The binder covers a patch of strands and adjoining loops on the FAD-binding domain of Dictyostelium discoideum NADH-cytochrome b5 reductase 1. This surface combines nonpolar side chains, exposed backbone and a run of acidic residues.

The target sequence is: QEYRKFQLKEKFIVNHNTRIFRFALPNEDDILGLPIGQHISLRAVVGGKEVYRPYTPISSDEERGYFDLLIKVYEKGAMSGYVDNMFIGDSIEVKGPKGKFNYQ

The starting design, a 91-residue minibinder, is: SDAHARIMERQLRIQQEIIRGGQEGFTREEAWRTAIETTLLINEMAVELEELERKERKSRRDRERIELYRRLIRIFDGRKEALLRLEKRMQ

Predicted starting complex, target first:
């Protein structure tokens, strides 16, 4: 029910239109703790309008200090374009399932 | 709709690859590629699920698809996690 900000730490090229975006968790020892079958939601303002999009991490639940999102960038995709234009250190608003994150 | 039909075809192909990999063994490249494909499928199913859940009035077909997508997402998310762990251990 609450969005939190996460900083973009790294971008990885997968292919011509697909990237992996690594976002920092609050602490280096954190894991995201996302239950199987659930997803997170990104929120951004694009062209003066709020845009929402669900994603599941491509990082495993063993990885600490970050989570990775695999995003296919579409020419007309508002969220994918927004994230692809972020600079390292920029933040994006993310909500966990049912509005909560369960850090471990 | 067109999105649902495409999703059903993709999930079948990914299931066939997972079955083949379980029988013959995955290479590291195959595990990574399959994890990518599975993640993209889950993302598309999540979009469709959210659209269905937002409808004010839901038909029986809508409710059946909601339950189907919830089930498929859970199955494929578990398989995605297993593939990611396998690929990481092969590094």
């Amino acid at each position: 029910q609450e969005y939190r900000k996460f900083q973009l730490k790294e971008k990885f090229i997968v292919n011509h239109n697909t990237r992996i975006f690594r976002f920092a968790l609050p602490n280096e020892d954190d894991i995201l703790g996302l239950p199987i079958g659930q997803h997170i939601s990104l929120r951004a303002v694009v062209g003066g309008k709020e845009v929402y999009r669900p994603y599941t991490p491509i990082s495993s639940d063993e990885e600490r200090g970050y989570f990775d999102l695999l995003i296919k960038v579409y020419e007309k995709g508002a969220m994918s374009g927004y994230v692809d234009n972020m600079f390292i250190g920029d933040s994006i608003e993310v909500k966990g399932p049912k509005g909560k994150f369960n850090y471990q | 709709s067109d999105a649902h039909a495409r999703i059903m075809e993709r999930q079948l192909r990914i299931q066939q690859e997972i079955i083949r990999g379980g029988q013959e063994g995955f290479t590291r490249e195959e595990a990574w590629r399959t994890a990518i494909e599975t993640t993209l499928l889950i993302n598309e199913m999540a979009v469709e699920l959210e659209e269905l859940e937002r409808k004010e009035r839901k038909s029986r077909r809508d409710r059946e698809r909601i339950e189907l997508y919830r089930r498929l997402i859970r199955i494929f998310d578990g398989r995605k996690e297993a593939l990611l762990r396998l690929e990481k251990r092969m590094q």

The binder's second helix lies along target residues Pro54 to Ile58 and Leu70, while its third reaches the target loops around Gly37 and Asp61. All structures and effects on binding are computed, not measured, and rest on a model's assessment of the interface. Each trial alters the baseline, the best design so far. Substituted positions always belong to the binder, and their contact partners to the target.

Trial 1 changes glutamine 11 to tyrosine, arginine 33 to glutamate and isoleucine 42 to alanine. Only Ile42 has a steady partner, Thr56. Applied to the baseline, the set is predicted to disfavor binding. Ala42 scarcely reaches Thr56, and binder Trp32 leaves Ile20 and Ile58. Lost packing is a plausible cause, although no substitution is isolated.

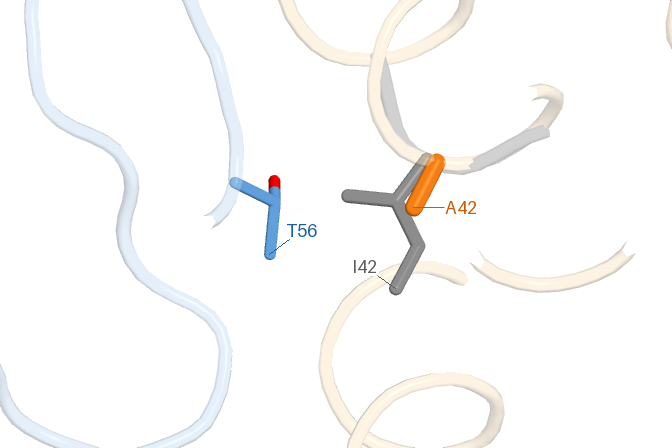
Isoleucine 42 to alanine beside target Thr56, with the old side chain gray, the new one orange and the target blue. In every panel, a dashed line is a polar contact in that particular model; the text counts only contacts that most of the models share.

Trial 2 changes asparagine 43 to glutamine. Asn43 rests against Tyr55 and hydrogen-bonds to the backbone of Thr56 and Leu70. The variant shows essentially unchanged predicted binding and is not kept. Gln43 preserves these contacts, suggesting that the longer amide does the same job.

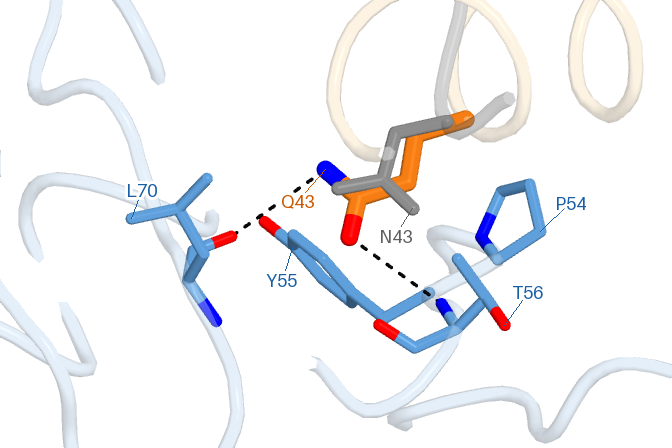
Asparagine 43 to glutamine among target Pro54, Tyr55, Thr56 and Leu70.

Trial 3 changes lysine 80 to tyrosine, glutamate 81 to lysine and arginine 85 to tyrosine. Lys80 hydrogen-bonds to Thr56 and the Pro57 backbone, Glu81 lies on target Ile36 near Asp61, and Arg85 pairs with Glu62. Relative to the baseline, the variant is expected to bind far worse. No reliable pose emerges, so contacts cannot explain the loss.

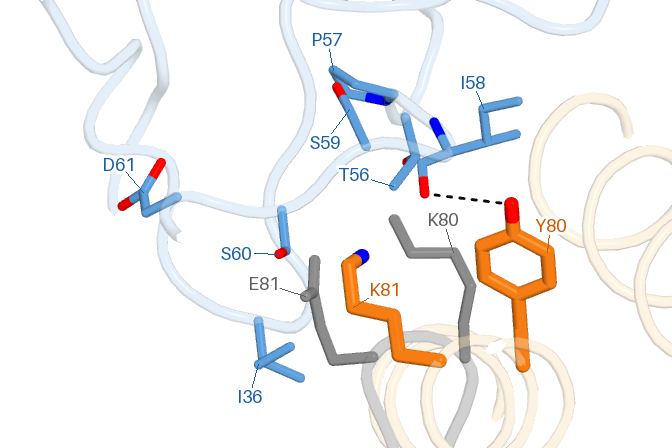
Lysine 80 to tyrosine and glutamate 81 to lysine near target Ile36 and Thr56 through Asp61.

Trial 4 changes leucine 84, which contacts Ile58, to glutamine. In a word, the prediction is worse. Gln84 still meets Ile58 and hydrogen-bonds to its backbone, but binder Lys80 loses its bond to Thr56. The new bond probably does not repay the cost of placing an amide against a nonpolar side chain.

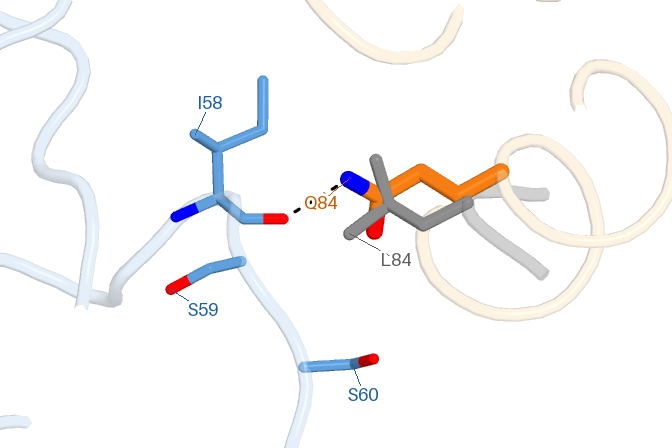
Leucine 84 to glutamine beside target Ile58, Ser59 and Ser60.

Trial 5 changes arginine 33 to glutamate, alanine 46 to leucine and valine 47 to alanine. Arg33 has no steady partner, Ala46 meets His39 and Pro54, and Val47 meets Arg53 and Pro54. Applied to the baseline, the set strongly favors predicted binding, and all three substitutions are carried forward. Leu46 additionally reaches Tyr55, Ala47 only grazes Pro54, and binder Asp77 gains a hydrogen bond to Thr56. Fuller packing by leucine may contribute, but this trial cannot apportion the gain.

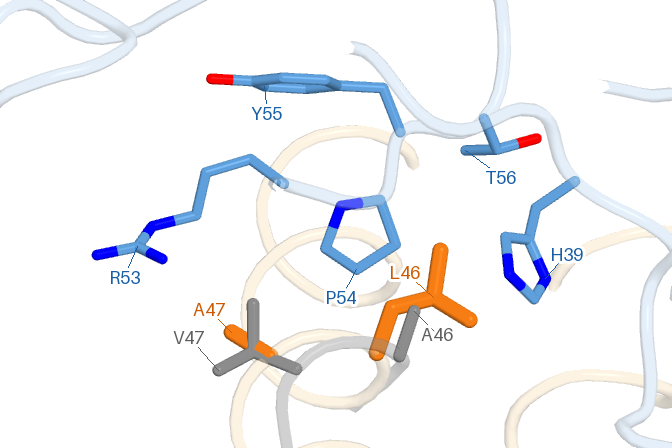
Alanine 46 to leucine and valine 47 to alanine near target His39, Arg53, Pro54 and Tyr55.

Trial 6 changes asparagine 43 to glutamine, arginine 74 to serine and glutamate 81 to leucine. Asn43 has its earlier partners, Arg74 skims target Ile36 and Gly37, and Glu81 contacts Ile36, Ser60 and the Asp61 backbone. The variant shows about the same modelled binding and is set aside. Gln43 retains the backbone bonds and Leu81 still covers Ile36, which may explain the tolerance.

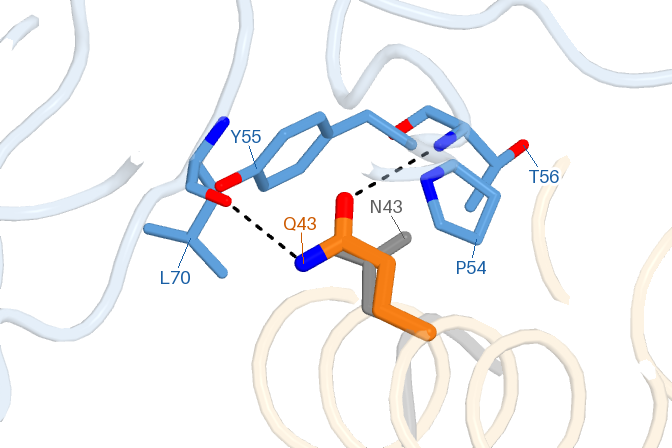
Asparagine 43 to glutamine with target Tyr55, Thr56 and Leu70.

Trial 7 changes arginine 74, at the edge of target Ile36 and Gly37, to lysine. Relative to the baseline, which stands, the variant is expected to bind about equally well. Lys74 keeps the charge and the same marginal contacts, so the target presumably meets much the same surface.

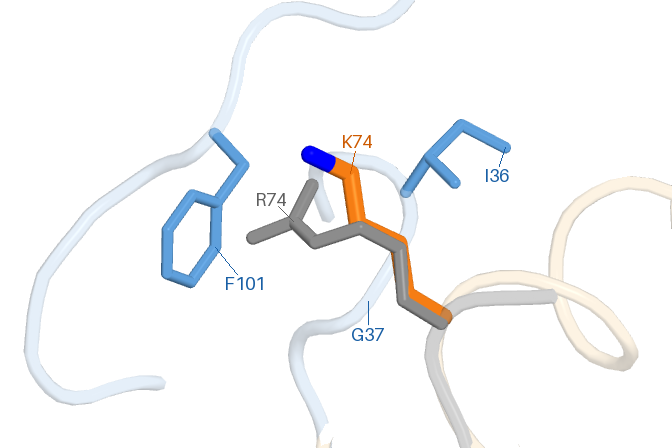
Arginine 74 to lysine near target Ile36, Gly37 and Phe101.

Trial 8 changes asparagine 43 to tyrosine, isoleucine 73 to threonine and arginine 85 to lysine. Asn43 bonds to the Thr56 and Leu70 backbone, Ile73 grazes Gly37, and Arg85 pairs with Glu62. In short, the prediction is far worse. The binder cannot be placed with confidence, so losing the amide at position 43 is only a possible explanation.

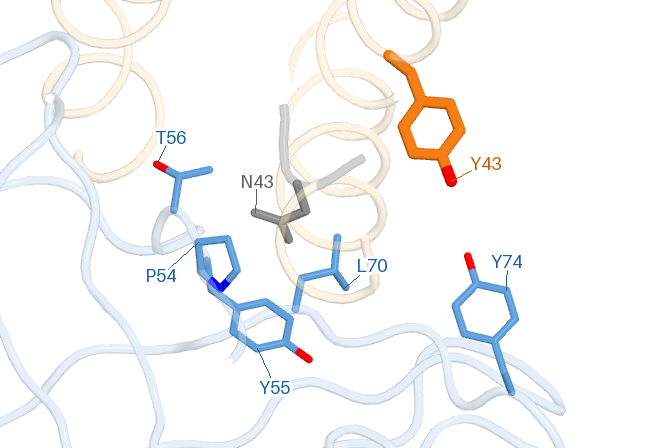
Asparagine 43 to tyrosine, laid onto the earlier design's pose, near target Tyr55, Thr56 and Leu70.

Trial 9 changes glutamate 81 to arginine. Glu81 touches target Ile36 and Ser60 and bonds to the backbone of the acidic Asp61. Applied to the baseline, the substitution favors predicted binding and is carried forward. Arg81 stays on Ile36, forms a salt bridge with Asp61 and hydrogen-bonds to the backbone of Leu34 and Pro35, while binder Arg74 gains a bond to the target's Ile36 backbone. A long, positive side chain with several hydrogen-bond donors appears well suited to bridging these loops.

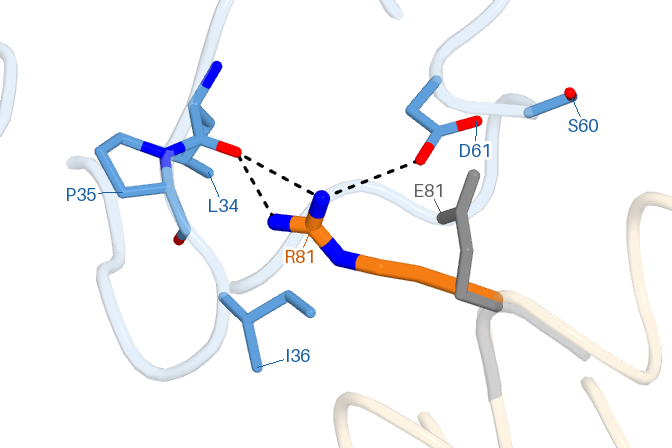
Glutamate 81 to arginine among target Leu34, Pro35, Ile36 and Asp61.

Trial 10 changes leucine 46, which covers His39, Pro54 and Tyr55, to alanine. The variant shows reduced computed binding. Ala46 cannot reach Tyr55, and contacts gained by binder Ala47, Glu50 and Ile73 apparently do not compensate. This isolated reversal supports a role for leucine in the gain of trial 5.

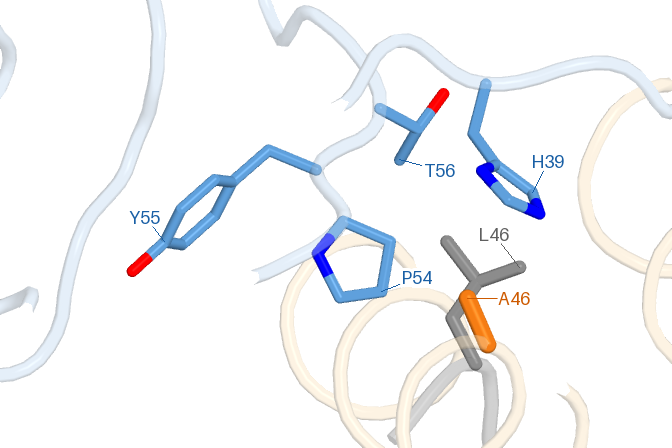
Leucine 46 to alanine beside target His39, Pro54 and Tyr55.

Trial 11 changes leucine 40 to alanine, glutamate 50 to aspartate and glycine 78 to proline. Leu40 meets Leu70, Glu50 meets Pro54, and Gly78 has no steady partner. Relative to the baseline, the variant is predicted to bind far worse. The pose shifts, with Ala40 nearly out of contact, Asp50 still on Pro54, and Pro78 against Thr56 and Ile58. Proline may distort the third helix while alanine thins the nonpolar contact.

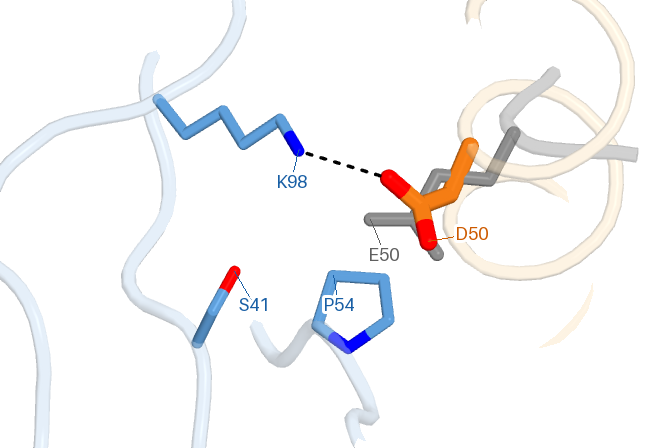
Glutamate 50 to aspartate near target Ser41, Pro54 and Lys98.

Trial 12 changes asparagine 43, the partner of Tyr55 and the Thr56 and Leu70 backbone, to phenylalanine. Put briefly, the prediction is much worse. Phe43 lies against Arg53 and Tyr55 but cannot make the backbone hydrogen bonds. Since glutamine keeps them and is tolerated, these bonds probably matter more than added nonpolar surface.

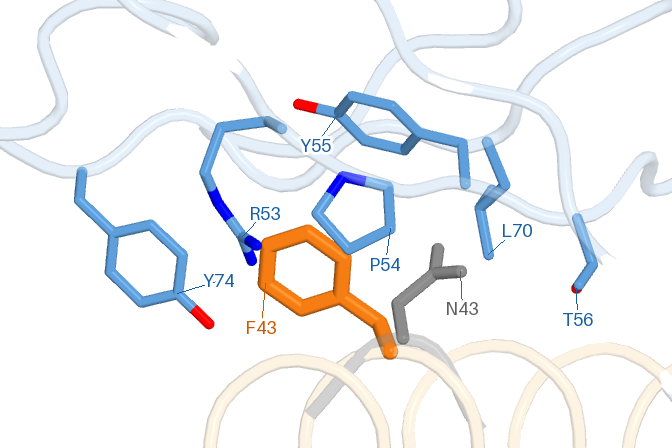
Asparagine 43 to phenylalanine among target Arg53, Tyr55, Thr56 and Leu70.

Trial 13 changes isoleucine 36 to glutamine, isoleucine 73 to asparagine and arginine 85 to histidine. Binder Ile36 contacts Leu70, Ile73 grazes Gly37, and Arg85 now pairs with Asp61. Applied to the baseline, the set is computed to disfavor binding. Gln36 touches Ile58 and Leu70, Asn73 disengages, His85 loses the salt bridge, and binder Arg70 approaches the like-charged Lys100. Poorer charge pairing and an amide on a nonpolar patch could both contribute.

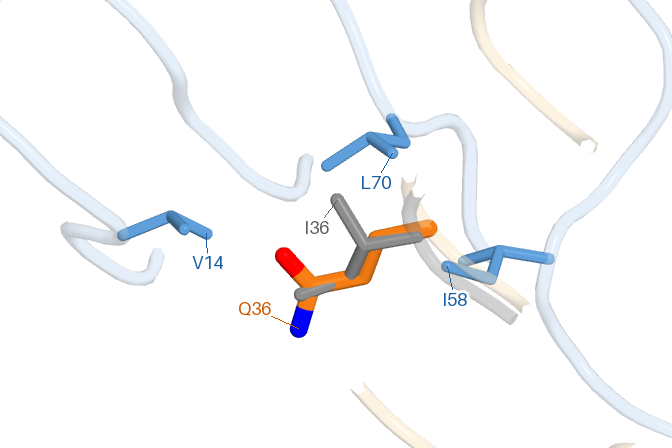
Binder isoleucine 36 to glutamine near target Val14, Ile58 and Leu70.

Trial 14 changes alanine 35 to phenylalanine, leucine 46 to tyrosine and arginine 85 to lysine. Ala35 skims Ile58, Leu46 covers His39, Pro54 and Tyr55, and Arg85 pairs with Asp61. The variant shows greatly reduced predicted binding. Phe35 meets Ile58 as binder Trp32 loses it, Tyr46 leaves Tyr55 and bonds to the Gly37 and Gln38 backbone, and Lys85 has no steady partner. The rings may displace useful packing, compounding the lost salt bridge.

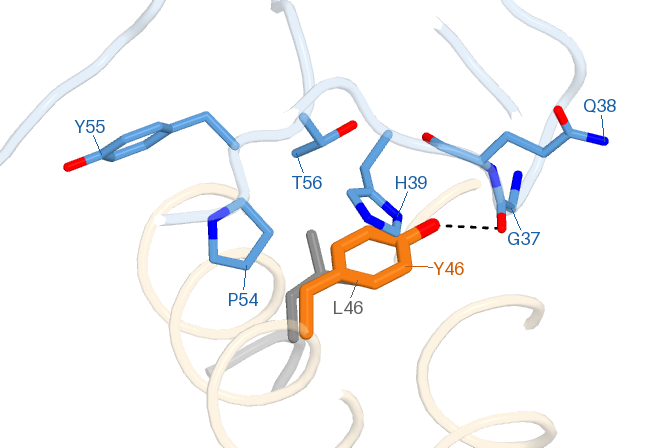
Leucine 46 to tyrosine among target Gly37, Gln38, His39, Pro54 and Tyr55.

Trial 15 changes alanine 35 to tryptophan, isoleucine 42 to tyrosine and lysine 88 to asparagine. Ala35 skims Ile58, Ile42 rests on Thr56, and Lys88 forms a salt bridge with Glu63. Relative to the baseline, the variant is expected to bind much worse. The rings contact Ile58 and Thr56, but the binder shifts, its Trp32 leaves Ile58, and Asn88 disengages. Crowding and the lost charge pair are both plausible causes.

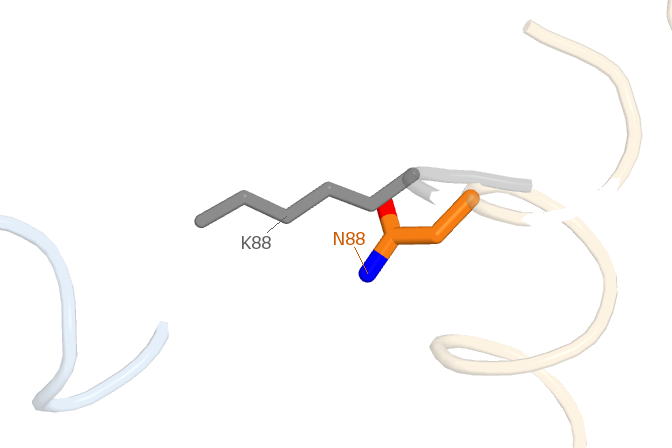
Lysine 88 to asparagine, with the old binder laid onto the new pose and no target residue close enough to draw.

Trial 16 changes isoleucine 73, which only grazes Gly37, to leucine. In a word, the prediction is neutral, and the baseline stays. Leu73 makes no lasting contact, and binder Arg74 loses its backbone bond to target Ile36, suggesting that neither interaction carries much weight.

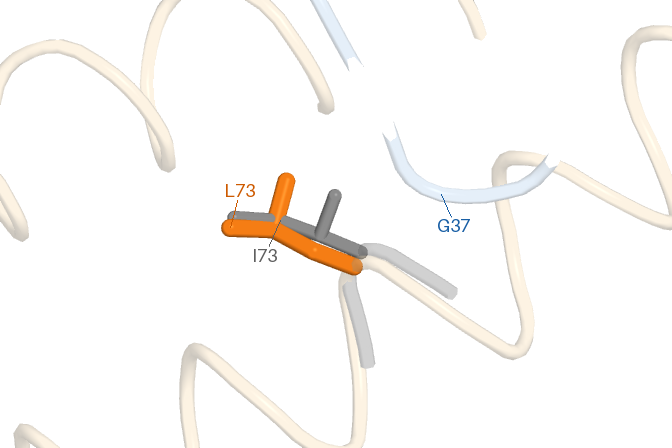
Isoleucine 73 to leucine near target Gly37.

Trial 17 changes leucine 84, now against Ile58 and Ser60, to phenylalanine. Applied to the baseline, the substitution is predicted to be roughly binding-neutral and is not adopted. Phe84 keeps Ile58, although binder Trp32 loses it and Arg81 and Arg85 lose their salt bridges to Asp61. Set against glutamine, this suggests that nonpolar character matters here, but the contacts do not explain why the losses cost so little.

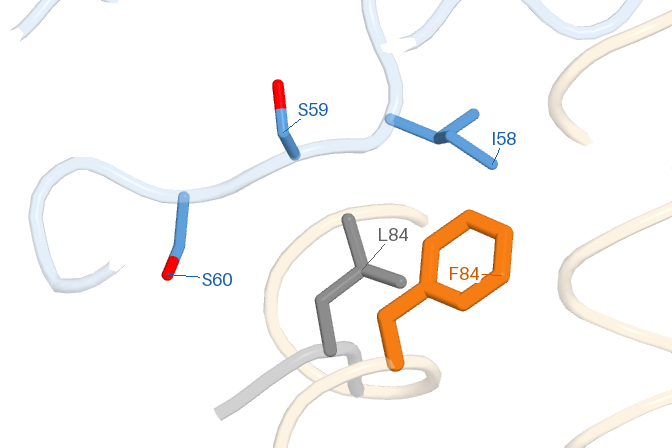
Leucine 84 to phenylalanine beside target Ile58, Ser59 and Ser60.

Trial 18 changes alanine 35 to valine, leucine 41 to serine and arginine 81 to glutamate. Ala35 skims Ile58, Leu41 has no steady partner, and Arg81 links Asp61 with the Leu34 and Pro35 backbone. The variant shows reduced modelled binding. Val35 settles on Ile58, while Glu81 forfeits those links and puts negative charge near Asp61. Repulsion would agree with trial 9, though the other substitutions may share responsibility.

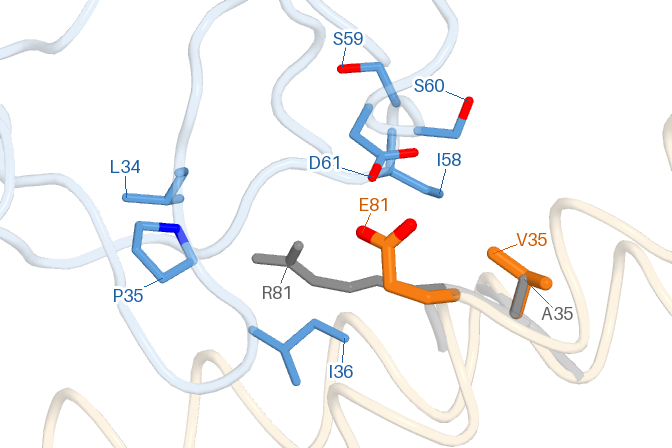
Arginine 81 to glutamate and alanine 35 to valine near target Leu34, Pro35, Ile58 and Asp61.

Trial 19 changes isoleucine 36 to valine, threonine 39 to tyrosine and arginine 85 to tyrosine. Binder Ile36 meets Leu70, Thr39 meets Ile58 and Leu70, and Arg85 pairs with Asp61. Relative to the baseline, the variant is predicted to bind far worse. Val36 keeps Leu70, Tyr85 loses the salt bridge, and Tyr39 bonds to the Thr56 and Leu70 backbone as binder Asn43 loses its bond to Leu70. Tyr39 may compete for the site of Asn43, although its effect is not isolated.

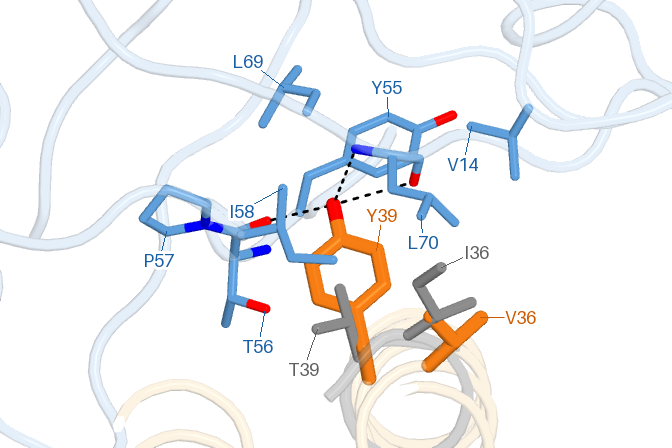
Threonine 39 to tyrosine and isoleucine 36 to valine near target Thr56, Pro57, Ile58 and Leu70.

The best design overall comes from trial 9 and is predicted to bind far better than the start. It carries arginine 33 to glutamate, alanine 46 to leucine, valine 47 to alanine and glutamate 81 to arginine.

Its sequence is: SDAHARIMERQLRIQQEIIRGGQEGFTREEAWETAIETTLLINEMLAELEELERKERKSRRDRERIELYRRLIRIFDGRKRALLRLEKRMQ

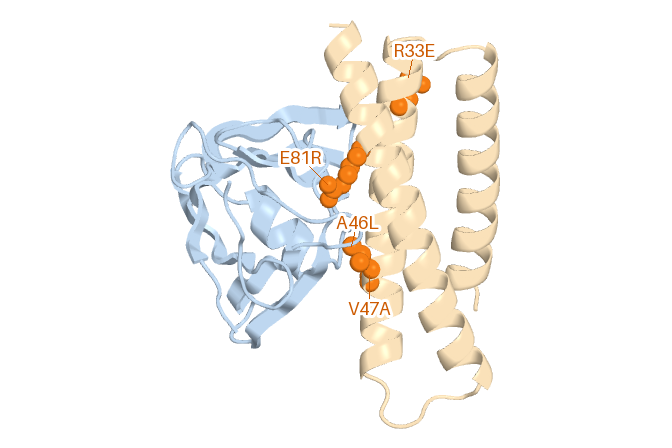
The final complex, with the target pale blue, the binder pale orange and side chains that differ from the start as orange spheres.

The predictions favor a binder with an amide at position 43 to bond with the target's Thr56 and Leu70 backbone, leucine at 46 to span His39, Pro54 and Tyr55, arginine at 81 to link Asp61 with the neighboring loop, and leucine or phenylalanine at 84 against Ile58. Single substitutions support each of these preferences. Less directly, the combined trials favor keeping the packing of binder Trp32, Ile36, Thr39, Leu40 and Ile42, the hydrogen bonds of Lys80, and the salt bridges of Arg85 and Lys88 to the acidic loop. Binder positions 73 and 74 tolerate conservative change.

The predictions disfavor an aromatic ring at binder position 43, alanine at 46, glutamate at 81 and glutamine at 84. Large rings at 35, 39, 42 or 46 and proline at 78 are also suspect, although they appear only alongside other substitutions. On this surface, new contacts seem most useful when they leave the central backbone hydrogen bonds and nonpolar packing in place.